Side-chain swaps in a nanobody directed at a TfoX domain protein

The target was a bacterial TfoX N-terminal domain-containing protein, possibly a single domain of it. The site was a largely helical surface.

Target sequence: MSPASPTSEVPGRDDFLRLTEPLLTRPSVTRSTMMGLPCLRVDGAFFASFDTRTGRLLVKLPASTVQSMVADGTAEPFAPAGRTFREWAAIPASRLDDWTSLLTAALDHVAGQPTPPSRPRTRQPRPA

Starting nanobody: EVQLLESGGGEVQPGGSLRLSCAASGFTISSYAISWYRQAPGKQREWVSVITSGGHTIYAESVKGRFTISRDNAKNTLYLQMSSLRAEDTAVYYCAKYEKIGKKTLRTYWGQGTLVTVKP

A model of the two together, with the target as the first chain:
């Protein structure tokens, strides 16, 4: 049995890190953590993440685009705890050749939207 | 050998239309996401549009509703139909594909570009 590093065996994790590195040349883009997952922000808003448990790229895209991709099976819905996030798509590593373009599209989508107001540091419920 | 060749640029009046082409060789265009980018003089290259391998189209906010990306798989060619052109659309337009080569190498293939000038 190989003693190889099992933490690096999640397909797509290294690809996510490598494919997102060029996006950091834009000063408004930063790496962050979202619920323990590596993620990217533009102007403080999340636009992409990698789900280390499923090997999926998570990207924020217009809701109609996400709906179309889910309907034809090129993406999966992102629905943690049974709540579907209409602007988030989960992209399997089998579509790795699409990831750079989807990351770029997500960056542009979120950068083109109004910055939401800062939230208080206290936990507050969000409307359903 | 992967090659991308853009054509169809030219001078146009504001409000006019042009169709750009990107002829691809050395790979099957429908197997990859292919993007259009543009670069105005003195500015950084900016993303314009993508068509995914599954055929989904996504646009930058600045061109949404005015530009249409498409492909003809039989001709192995990507298109950008531009309409309602504005002075700020003046740029060299490039097509690009991304591919992972080996474990650690990301390769971006660029065409040589085609110039679009929208007269003031």
């Amino acid at each position: 049995m190989s003693p190889a590093s099992p933490t690096s065996e999640v397909p797509g994790r290294d690809d996510f890190l490598r494919l997102t590195e060029p996006l950091l040349t834009r000063p408004s883009v930063t790496r962050s953590t979202m619920m323990g997952l590596p993620c990217l922000r533009v102007d403080g808003a999340f636009f992409a993440s990698f789900d280390t448990r499923t090997g999926r790229l998570l990207v924020k895209l217009p809701a109609s685009t996400v709906q179309s991709m889910v309907a034809d099976g090129t993406a999966e819905p992102f629905a943690p705890a049974g709540r579907t996030f209409r602007e988030w798509a989960a992209i399997p590593a089998s579509r790795l050749d699409d990831w750079t373009s989807l990351l770029t599209a997500a960056l542009d989508h979120v950068a083109g939207q109004p910055t939401p107001p800062s939230r208080p540091r206290t936990r507050q419920p969000r409307p359903a | 050998e992967v090659q991308l060749l853009e054509s169809g640029g030219g001078e146009v009046q504001p409000g006019g239309s042009l169709r750009l082409s990107c002829a691809a060789s050395g790979f099957t265009i429908s197997s990859y996401a292919i993007s259009w980018y543009r670069q105005a003089p003195g500015k950084q290259r900016e993303w314009v549009s993508v068509i995914t391998s599954g055929g989904h189209t996504i646009y930058a906010e600045s061109v949404k509703g005015r530009f249409t990306i498409s492909r003809d798989n039989a001709k192995n060619t990507l298109y950008l139909q531009m309409s309602s052109l504005r002075a700020e659309d003046t740029a060299v337009y490039y097509c690009a594909k991304y591919e992972k080569i080996g474990k650690k190498t990301l390769r971006t293939y660029w065409g040589q570009g085609t110039l679009v000038t929208v007269k003031p």

All structures and binding changes described here were predicted by computation, not observed in experiments. Residues are numbered sequentially along each chain, without an antibody numbering scheme.

Of the nanobody's three binding loops, CDR1 lay against target Asp97, Asp98 and Ser101. CDR2 reached from target Asp98 to the stretch between Leu61 and Thr74, and CDR3 met target Asp15, Arg18, Leu19, Leu96 and Thr100. Framework residues Trp47 and Glu61 together covered target Thr104, Ala105 and Asp108. Each variant was made from, and compared with, the best design so far, called the parent.

1. The first variant had lysine in place of Ala33, glutamine in place of Thr52 and phenylalanine in place of Lys104. Benchmarked against the parent, it ranked far lower for predicted binding. Ala33 had rested against target Asp98, Thr52 had grazed Asp98 and Leu102, and Lys104 had made a backbone hydrogen bond to target Arg18. No reliable pose emerged. Crowding near target Asp98 was plausible, but no single swap could be blamed.

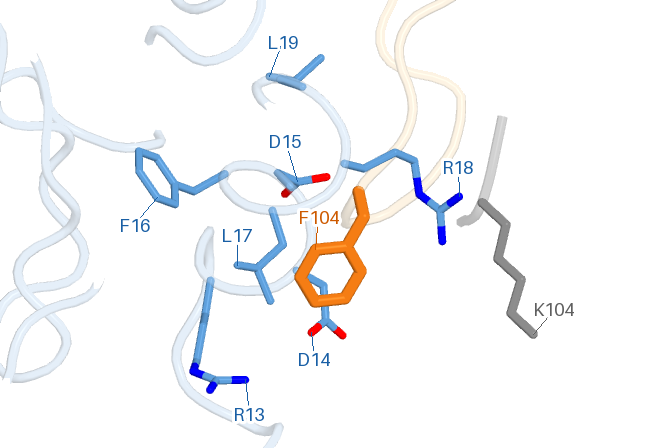
Phenylalanine (orange) in place of Lys104 (gray), overlaid on the parent's pose beside target residues Arg13 to Leu19 (blue). Here and below, any dashes link polar atoms that lie close in one sampled model; only those that persist from model to model count as bonds in the text.

2. When aspartate was introduced in place of Tyr98 in CDR3, predicted binding declined sharply. The tyrosine had packed against target Thr100, and the variant could not be placed with confidence. In this parent, a short carboxylate apparently could not make up for the ring.

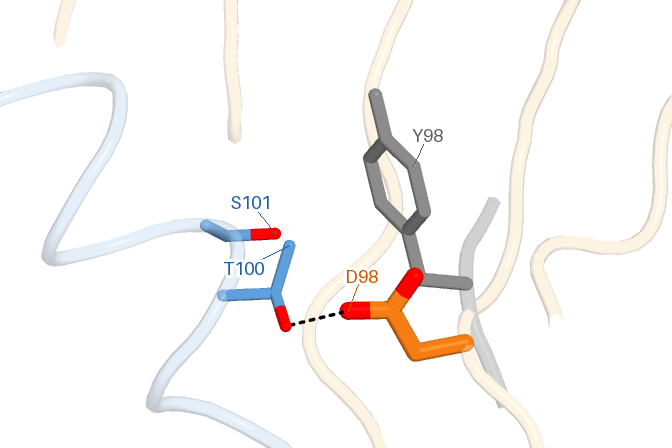
Aspartate in place of Tyr98, with target Thr100 and Ser101.

3. With glutamine in place of Thr105 in CDR3, predicted binding was about the same as for the parent, which was retained. Threonine had only brushed target Arg18 and glutamine found no lasting partner, so little was lost or gained.

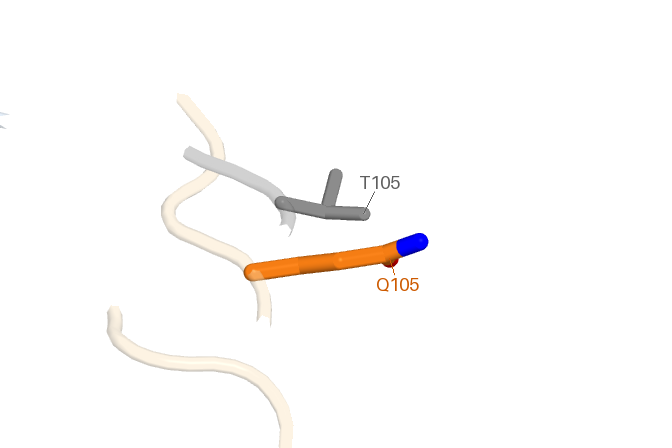
Glutamine in place of Thr105, with no target residue near enough to draw.

4. The variant with glutamate in place of Lys104 ranked about level with the parent for predicted binding and was not kept. The backbone hydrogen bond to target Arg18 faded to a glancing contact, and binder His56 lost its bond to target Ser68. Tolerance of a charge reversal suggested that this CDR3 lysine contributed little.

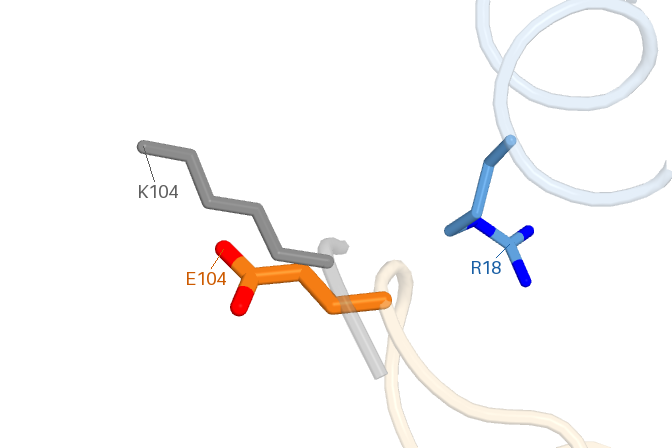
Glutamate in place of Lys104, with target Arg18.

5. When leucine was introduced in place of Tyr32, valine in place of Ile58 and threonine in place of Leu106, predicted binding declined. Tyr32 had lain against target Asp97, Ile58 against target Leu61, Thr65 and Ala105, and Leu106 against target Leu19. Each replacement was smaller, so packing may have loosened in any of the three loops, although the pose was too uncertain to show where.

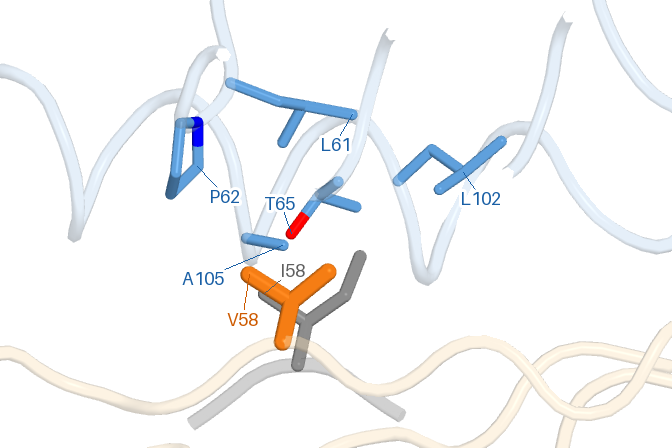
Valine in place of Ile58, with target Leu61, Pro62, Thr65, Leu102 and Ala105.

6. With arginine in place of Tyr98, modelled binding was far weaker than for the parent. No dependable pose was found. A flexible, positively charged chain was presumably a poor substitute for a ring lying against target Thr100.

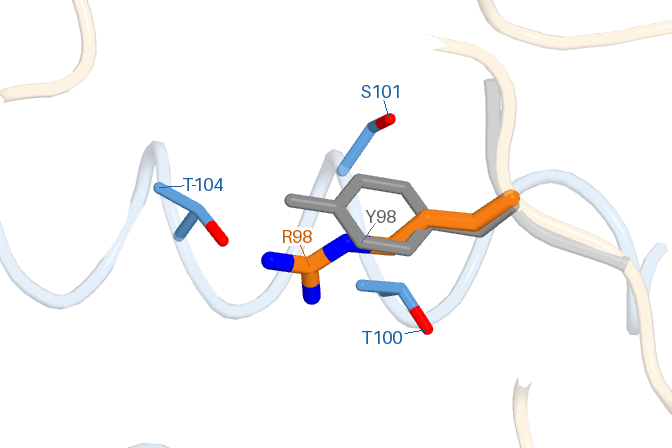
Arginine in place of Tyr98, overlaid on the parent's pose with target Thr100, Ser101 and Thr104.

7. This variant carried lysine in place of both Ser31 and Ala33, and tryptophan in place of Gly54. Against the parent, it ranked far lower for predicted binding. Ser31 had skimmed target Asp97, Ala33 had packed against target Asp98, and Gly54 had lain just within reach of target Asp72, Thr74, Arg95 and Asp98. Lysines might seem suited to so acidic a surface, but no convincing complex formed, perhaps because the added bulk outweighed any attraction.

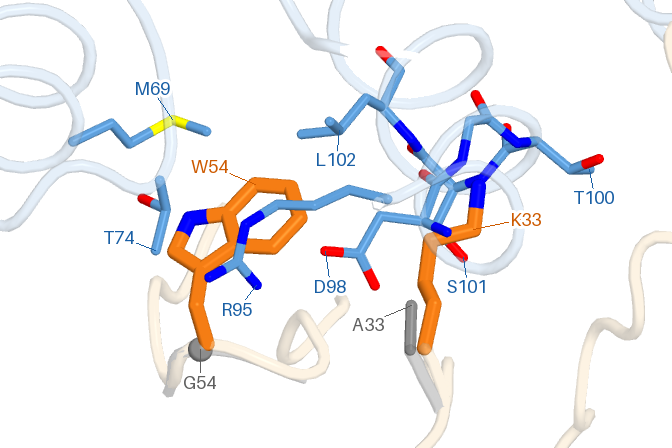
Lysine in place of Ala33 and tryptophan in place of Gly54, overlaid on the parent's pose with target residues including Thr74, Arg95 and Asp98.

8. When lysine was introduced in place of His56 in CDR2, predicted binding fell steeply. Histidine had hydrogen-bonded to target Ser68, Asp72 and Thr74 while packing against these and Met69. Its compact ring can both donate and accept hydrogen bonds, whereas lysine only donates, from the end of a long chain. The variant had no settled pose, probably because lysine could not reproduce this network.

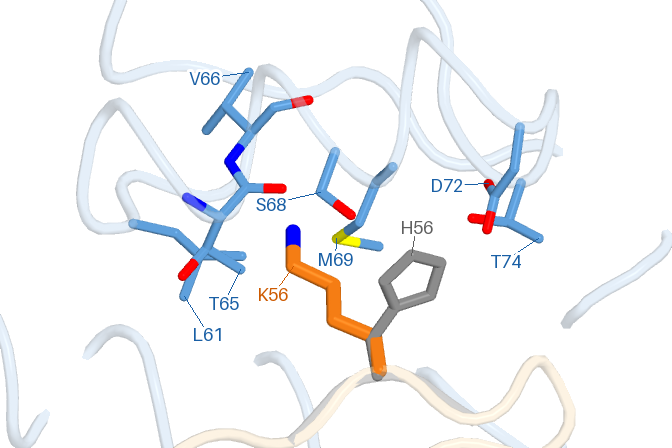
Lysine in place of His56, overlaid on the parent's pose with target residues including Ser68, Met69, Asp72 and Thr74.

9. With asparagine in place of Ala33, arginine in place of Ser53 and lysine in place of Ile58, computed binding was far weaker than for the parent. Ser53 had held target Asp98 through backbone and side-chain hydrogen bonds, with Ala33 packed alongside. Larger residues could have disturbed that fit, and lysine at position 58 would have brought a charge to the mostly nonpolar patch around target Leu61. The pose was unreliable, and the effects could not be separated.

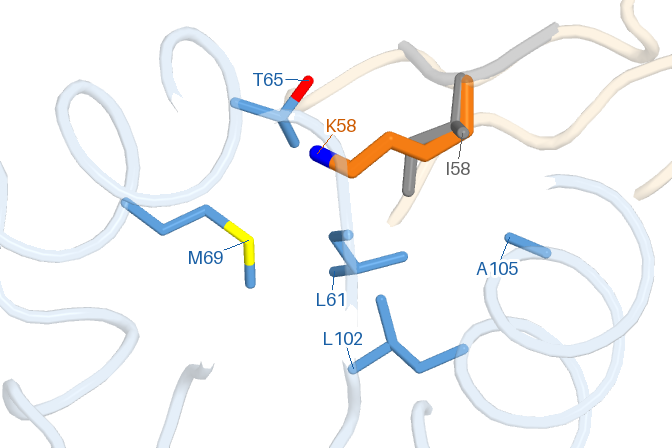
Lysine in place of Ile58, overlaid on the parent's pose with target Leu61, Thr65, Met69, Leu102 and Ala105.

10. This variant had serine in place of both Ala33 and Lys100, and tyrosine in place of Arg107. It ranked about equally with the parent for predicted binding and was not carried forward. Ser33 gained a hydrogen bond to target Asp98, against which binder Thr52 now packed. However, Ser100 only grazed target Arg18 and Leu19, giving up the lysine's salt bridge to Asp15 and its packing against Leu96. Binder His56 also lost its bond to target Ser68, and Ile58 its contact with target Leu61. Position 107 had no steady partner before or after. Gains and losses may have cancelled.

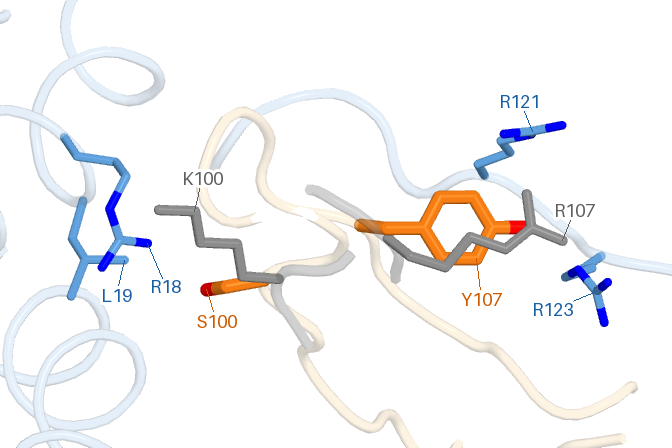
Serine in place of Lys100 and tyrosine in place of Arg107, with the parent overlaid on the new pose near target Arg18, Leu19, Arg121 and Arg123.

11. When lysine was introduced in place of Tyr98, predicted binding declined greatly. No trustworthy pose remained. As with arginine, a long cationic side chain seemed unable to replace the packing against target Thr100.

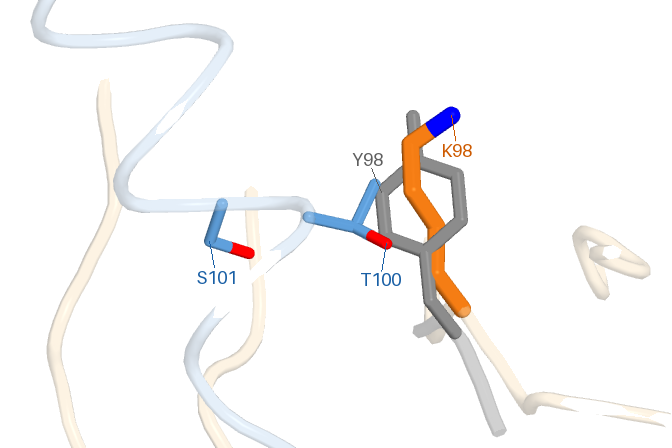
Lysine in place of Tyr98, overlaid on the parent's pose with target Thr100 and Ser101.

12. With glutamate in place of Gly54, predicted binding was far weaker than for the parent. This CDR2 glycine had made only faint contacts, and the variant's pose was uncertain, so lost contacts did not explain the result. There may have been no room for a side chain, or target Asp72 and Asp98 may have repelled the new charge.

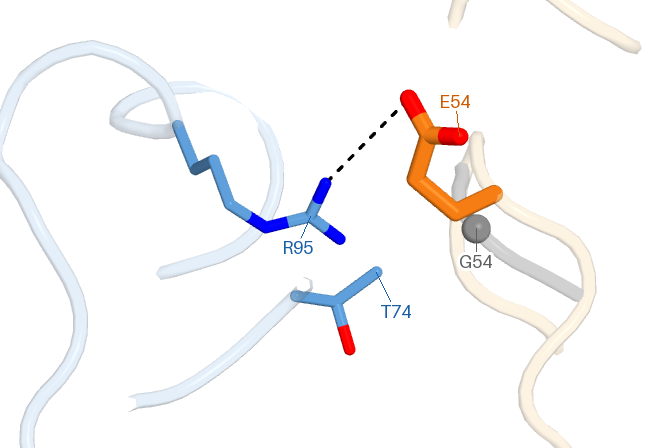
Glutamate in place of Gly54, with target Thr74 and Arg95.

13. This variant combined glutamate in place of Ser53, glycine in place of His56 and valine in place of Ile58. Compared with the parent, it ranked far lower for modelled binding. The swaps removed the hydroxyl that had bonded to target Asp98, deleted the ring that had engaged target Ser68, Asp72 and Thr74, and shortened the side chain facing target Leu61. Any of these CDR2 changes could have accounted for the lack of a credible pose.

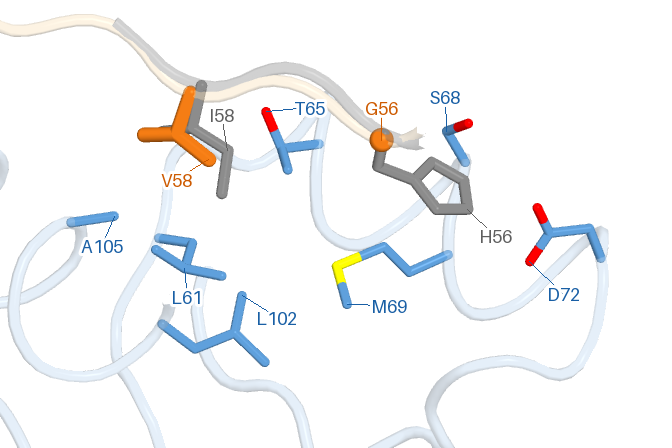
Glycine in place of His56 and valine in place of Ile58, overlaid on the parent's pose with target residues including Leu61, Thr65, Ser68 and Asp72.

14. When lysine was introduced in place of Gly54, tryptophan in place of Ile58 and glutamate in place of Thr105, predicted binding dropped sharply. New contacts could not be assigned with confidence. Since Thr105 had scarcely met target Arg18 and had tolerated glutamine, suspicion fell on the added bulk in CDR2, facing target Thr74 at position 54 and target Leu61 at position 58.

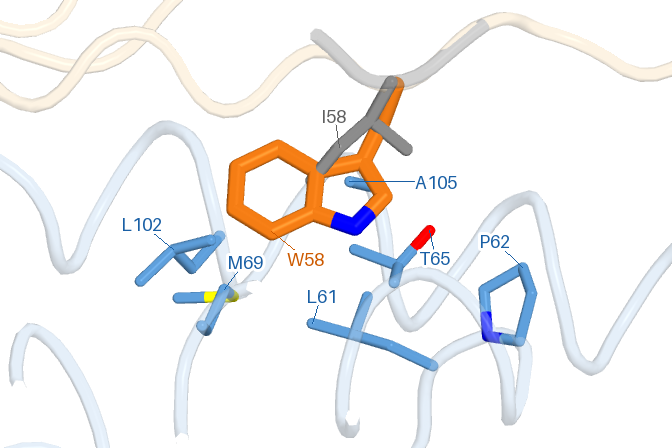
Tryptophan in place of Ile58, overlaid on the parent's pose with target residues including Leu61, Thr65 and Ala105.

15. With serine alone in place of Ala33, predicted binding was stronger than for the parent, and this variant became the new parent. Alanine had merely packed against target Asp98, whereas serine hydrogen-bonded to it. The hydroxyl probably suited the carboxylate because it supplied a donor with little extra bulk. In variant 10, the accompanying swaps had apparently masked this benefit.

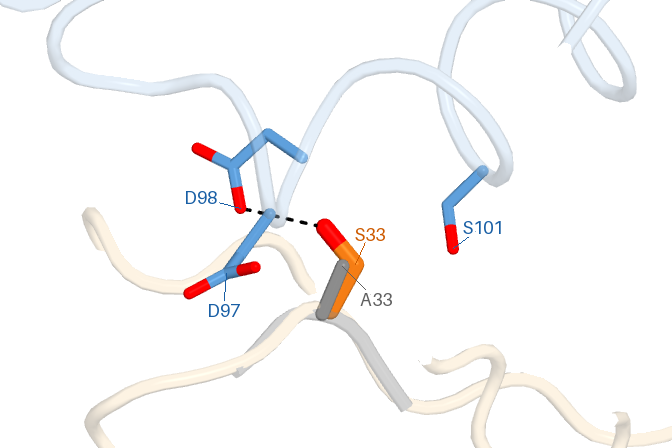
Serine in place of Ala33, with target Asp97, Asp98 and Ser101.

16. Aspartate in place of Tyr98 was tried again, now alongside Ser33. Benchmarked against the new parent, the variant ranked far lower for predicted binding. The ring that had met target Thr100 was gone and the pose was again unreliable, so Ser33 alone did not make this swap tolerable.

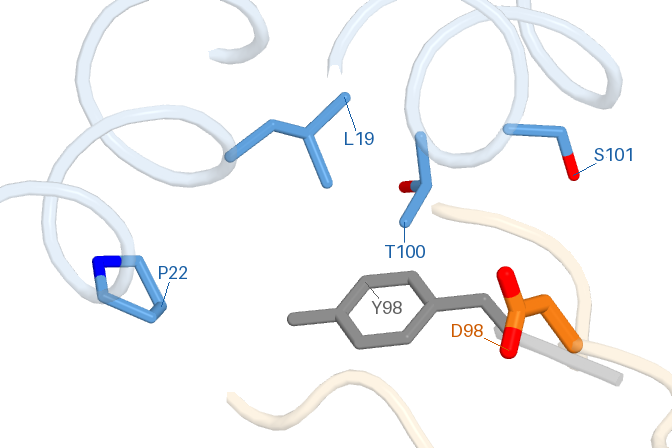
Aspartate in place of Tyr98, with target Leu19, Pro22, Thr100 and Ser101.

17. When aspartate in place of Tyr98 was introduced together with serine in place of Lys100 and asparagine in place of Leu106, predicted binding improved. All three CDR3 swaps passed into the new parent. Binder Asp98 hydrogen-bonded to target Ser101, replacing the tyrosine's contact with Thr100. Asn106 bonded to and packed against target Arg18, whereas leucine had rested on Leu19. Ser100 only brushed target Asp97, so the salt bridge to target Asp15 was lost, but so was a positive charge close to target Arg18. Binder His56 stopped packing against target Asp72 but kept its hydrogen bond. The two companion swaps may have let the loop settle in a way that accommodated the aspartate, although their separate roles were not isolated.

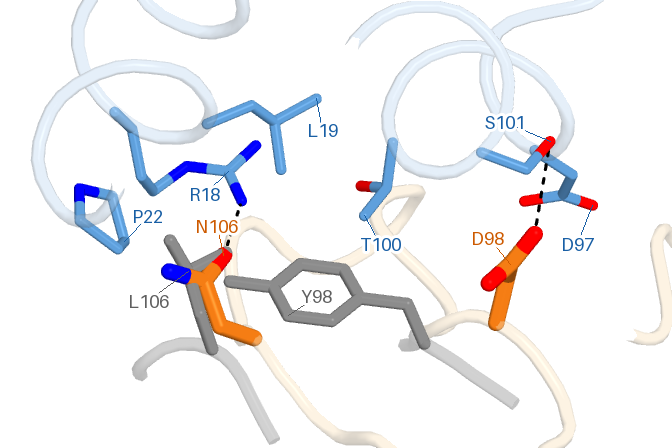
Asparagine in place of Leu106 and aspartate in place of Tyr98, with target residues including Arg18, Leu19, Thr100 and Ser101.

18. With threonine in place of Ile58, predicted binding was far weaker than for the parent. Isoleucine had packed against target Leu61, Thr65 and Ala105, and without it no pose was secure. Threonine is similarly branched but smaller and polar, which suggested that this patch needed a fuller hydrocarbon surface.

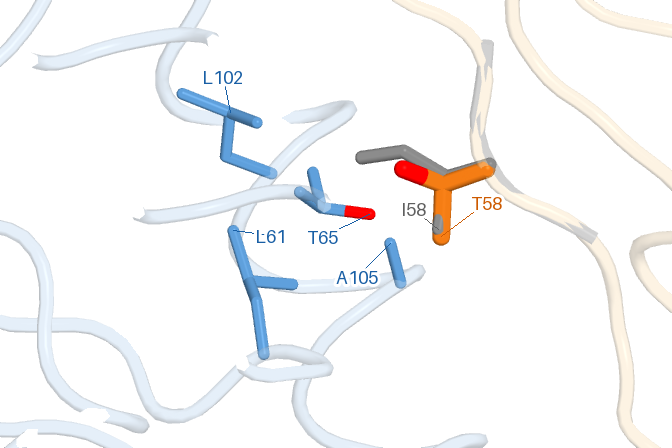
Threonine in place of Ile58, overlaid on the parent's pose with target Leu61, Thr65, Leu102 and Ala105.

The best design overall was variant 17, which differed from the start by Ser33, Asp98, Ser100 and Asn106. Its predicted binding ranked far above that of the starting nanobody, and its interface was modelled with moderate confidence.

Final nanobody: EVQLLESGGGEVQPGGSLRLSCAASGFTISSYSISWYRQAPGKQREWVSVITSGGHTIYAESVKGRFTISRDNAKNTLYLQMSSLRAEDTAVYYCAKDESIGKKTNRTYWGQGTLVTVKP

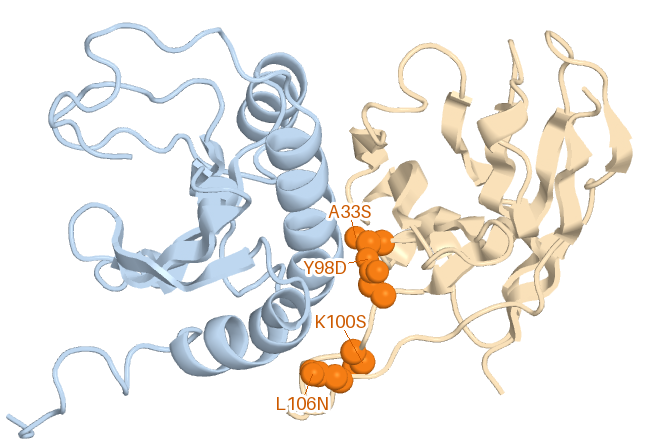
The final complex, with the target pale blue, the binder pale orange and the side chains that differ from the start as orange spheres.

Against this target, the predictions favored a binder that kept its CDR2 contacts: His56 for the polar cluster of target Ser68, Asp72 and Thr74, and the nonpolar Ile58 for target Leu61, Thr65 and Ala105. They favored small hydroxyl side chains at binder positions 33 and 53, both bonding to target Asp98. Framework Trp47 and Glu61 stayed in contact around target Asp108 but were never varied. In CDR3, they favored the short polar residues Asp98, Ser100 and Asn106 as a set, with hydrogen bonds to target Ser101 and Arg18, while single swaps at binder positions 104 and 105 mattered little. They disfavored lysine at binder position 56, threonine at 58, glutamate at 54, and either a positive charge or an unaccompanied aspartate at 98. Long or bulky side chains at 33, 53 and 58 also appeared best avoided, although that evidence came only from combined swaps.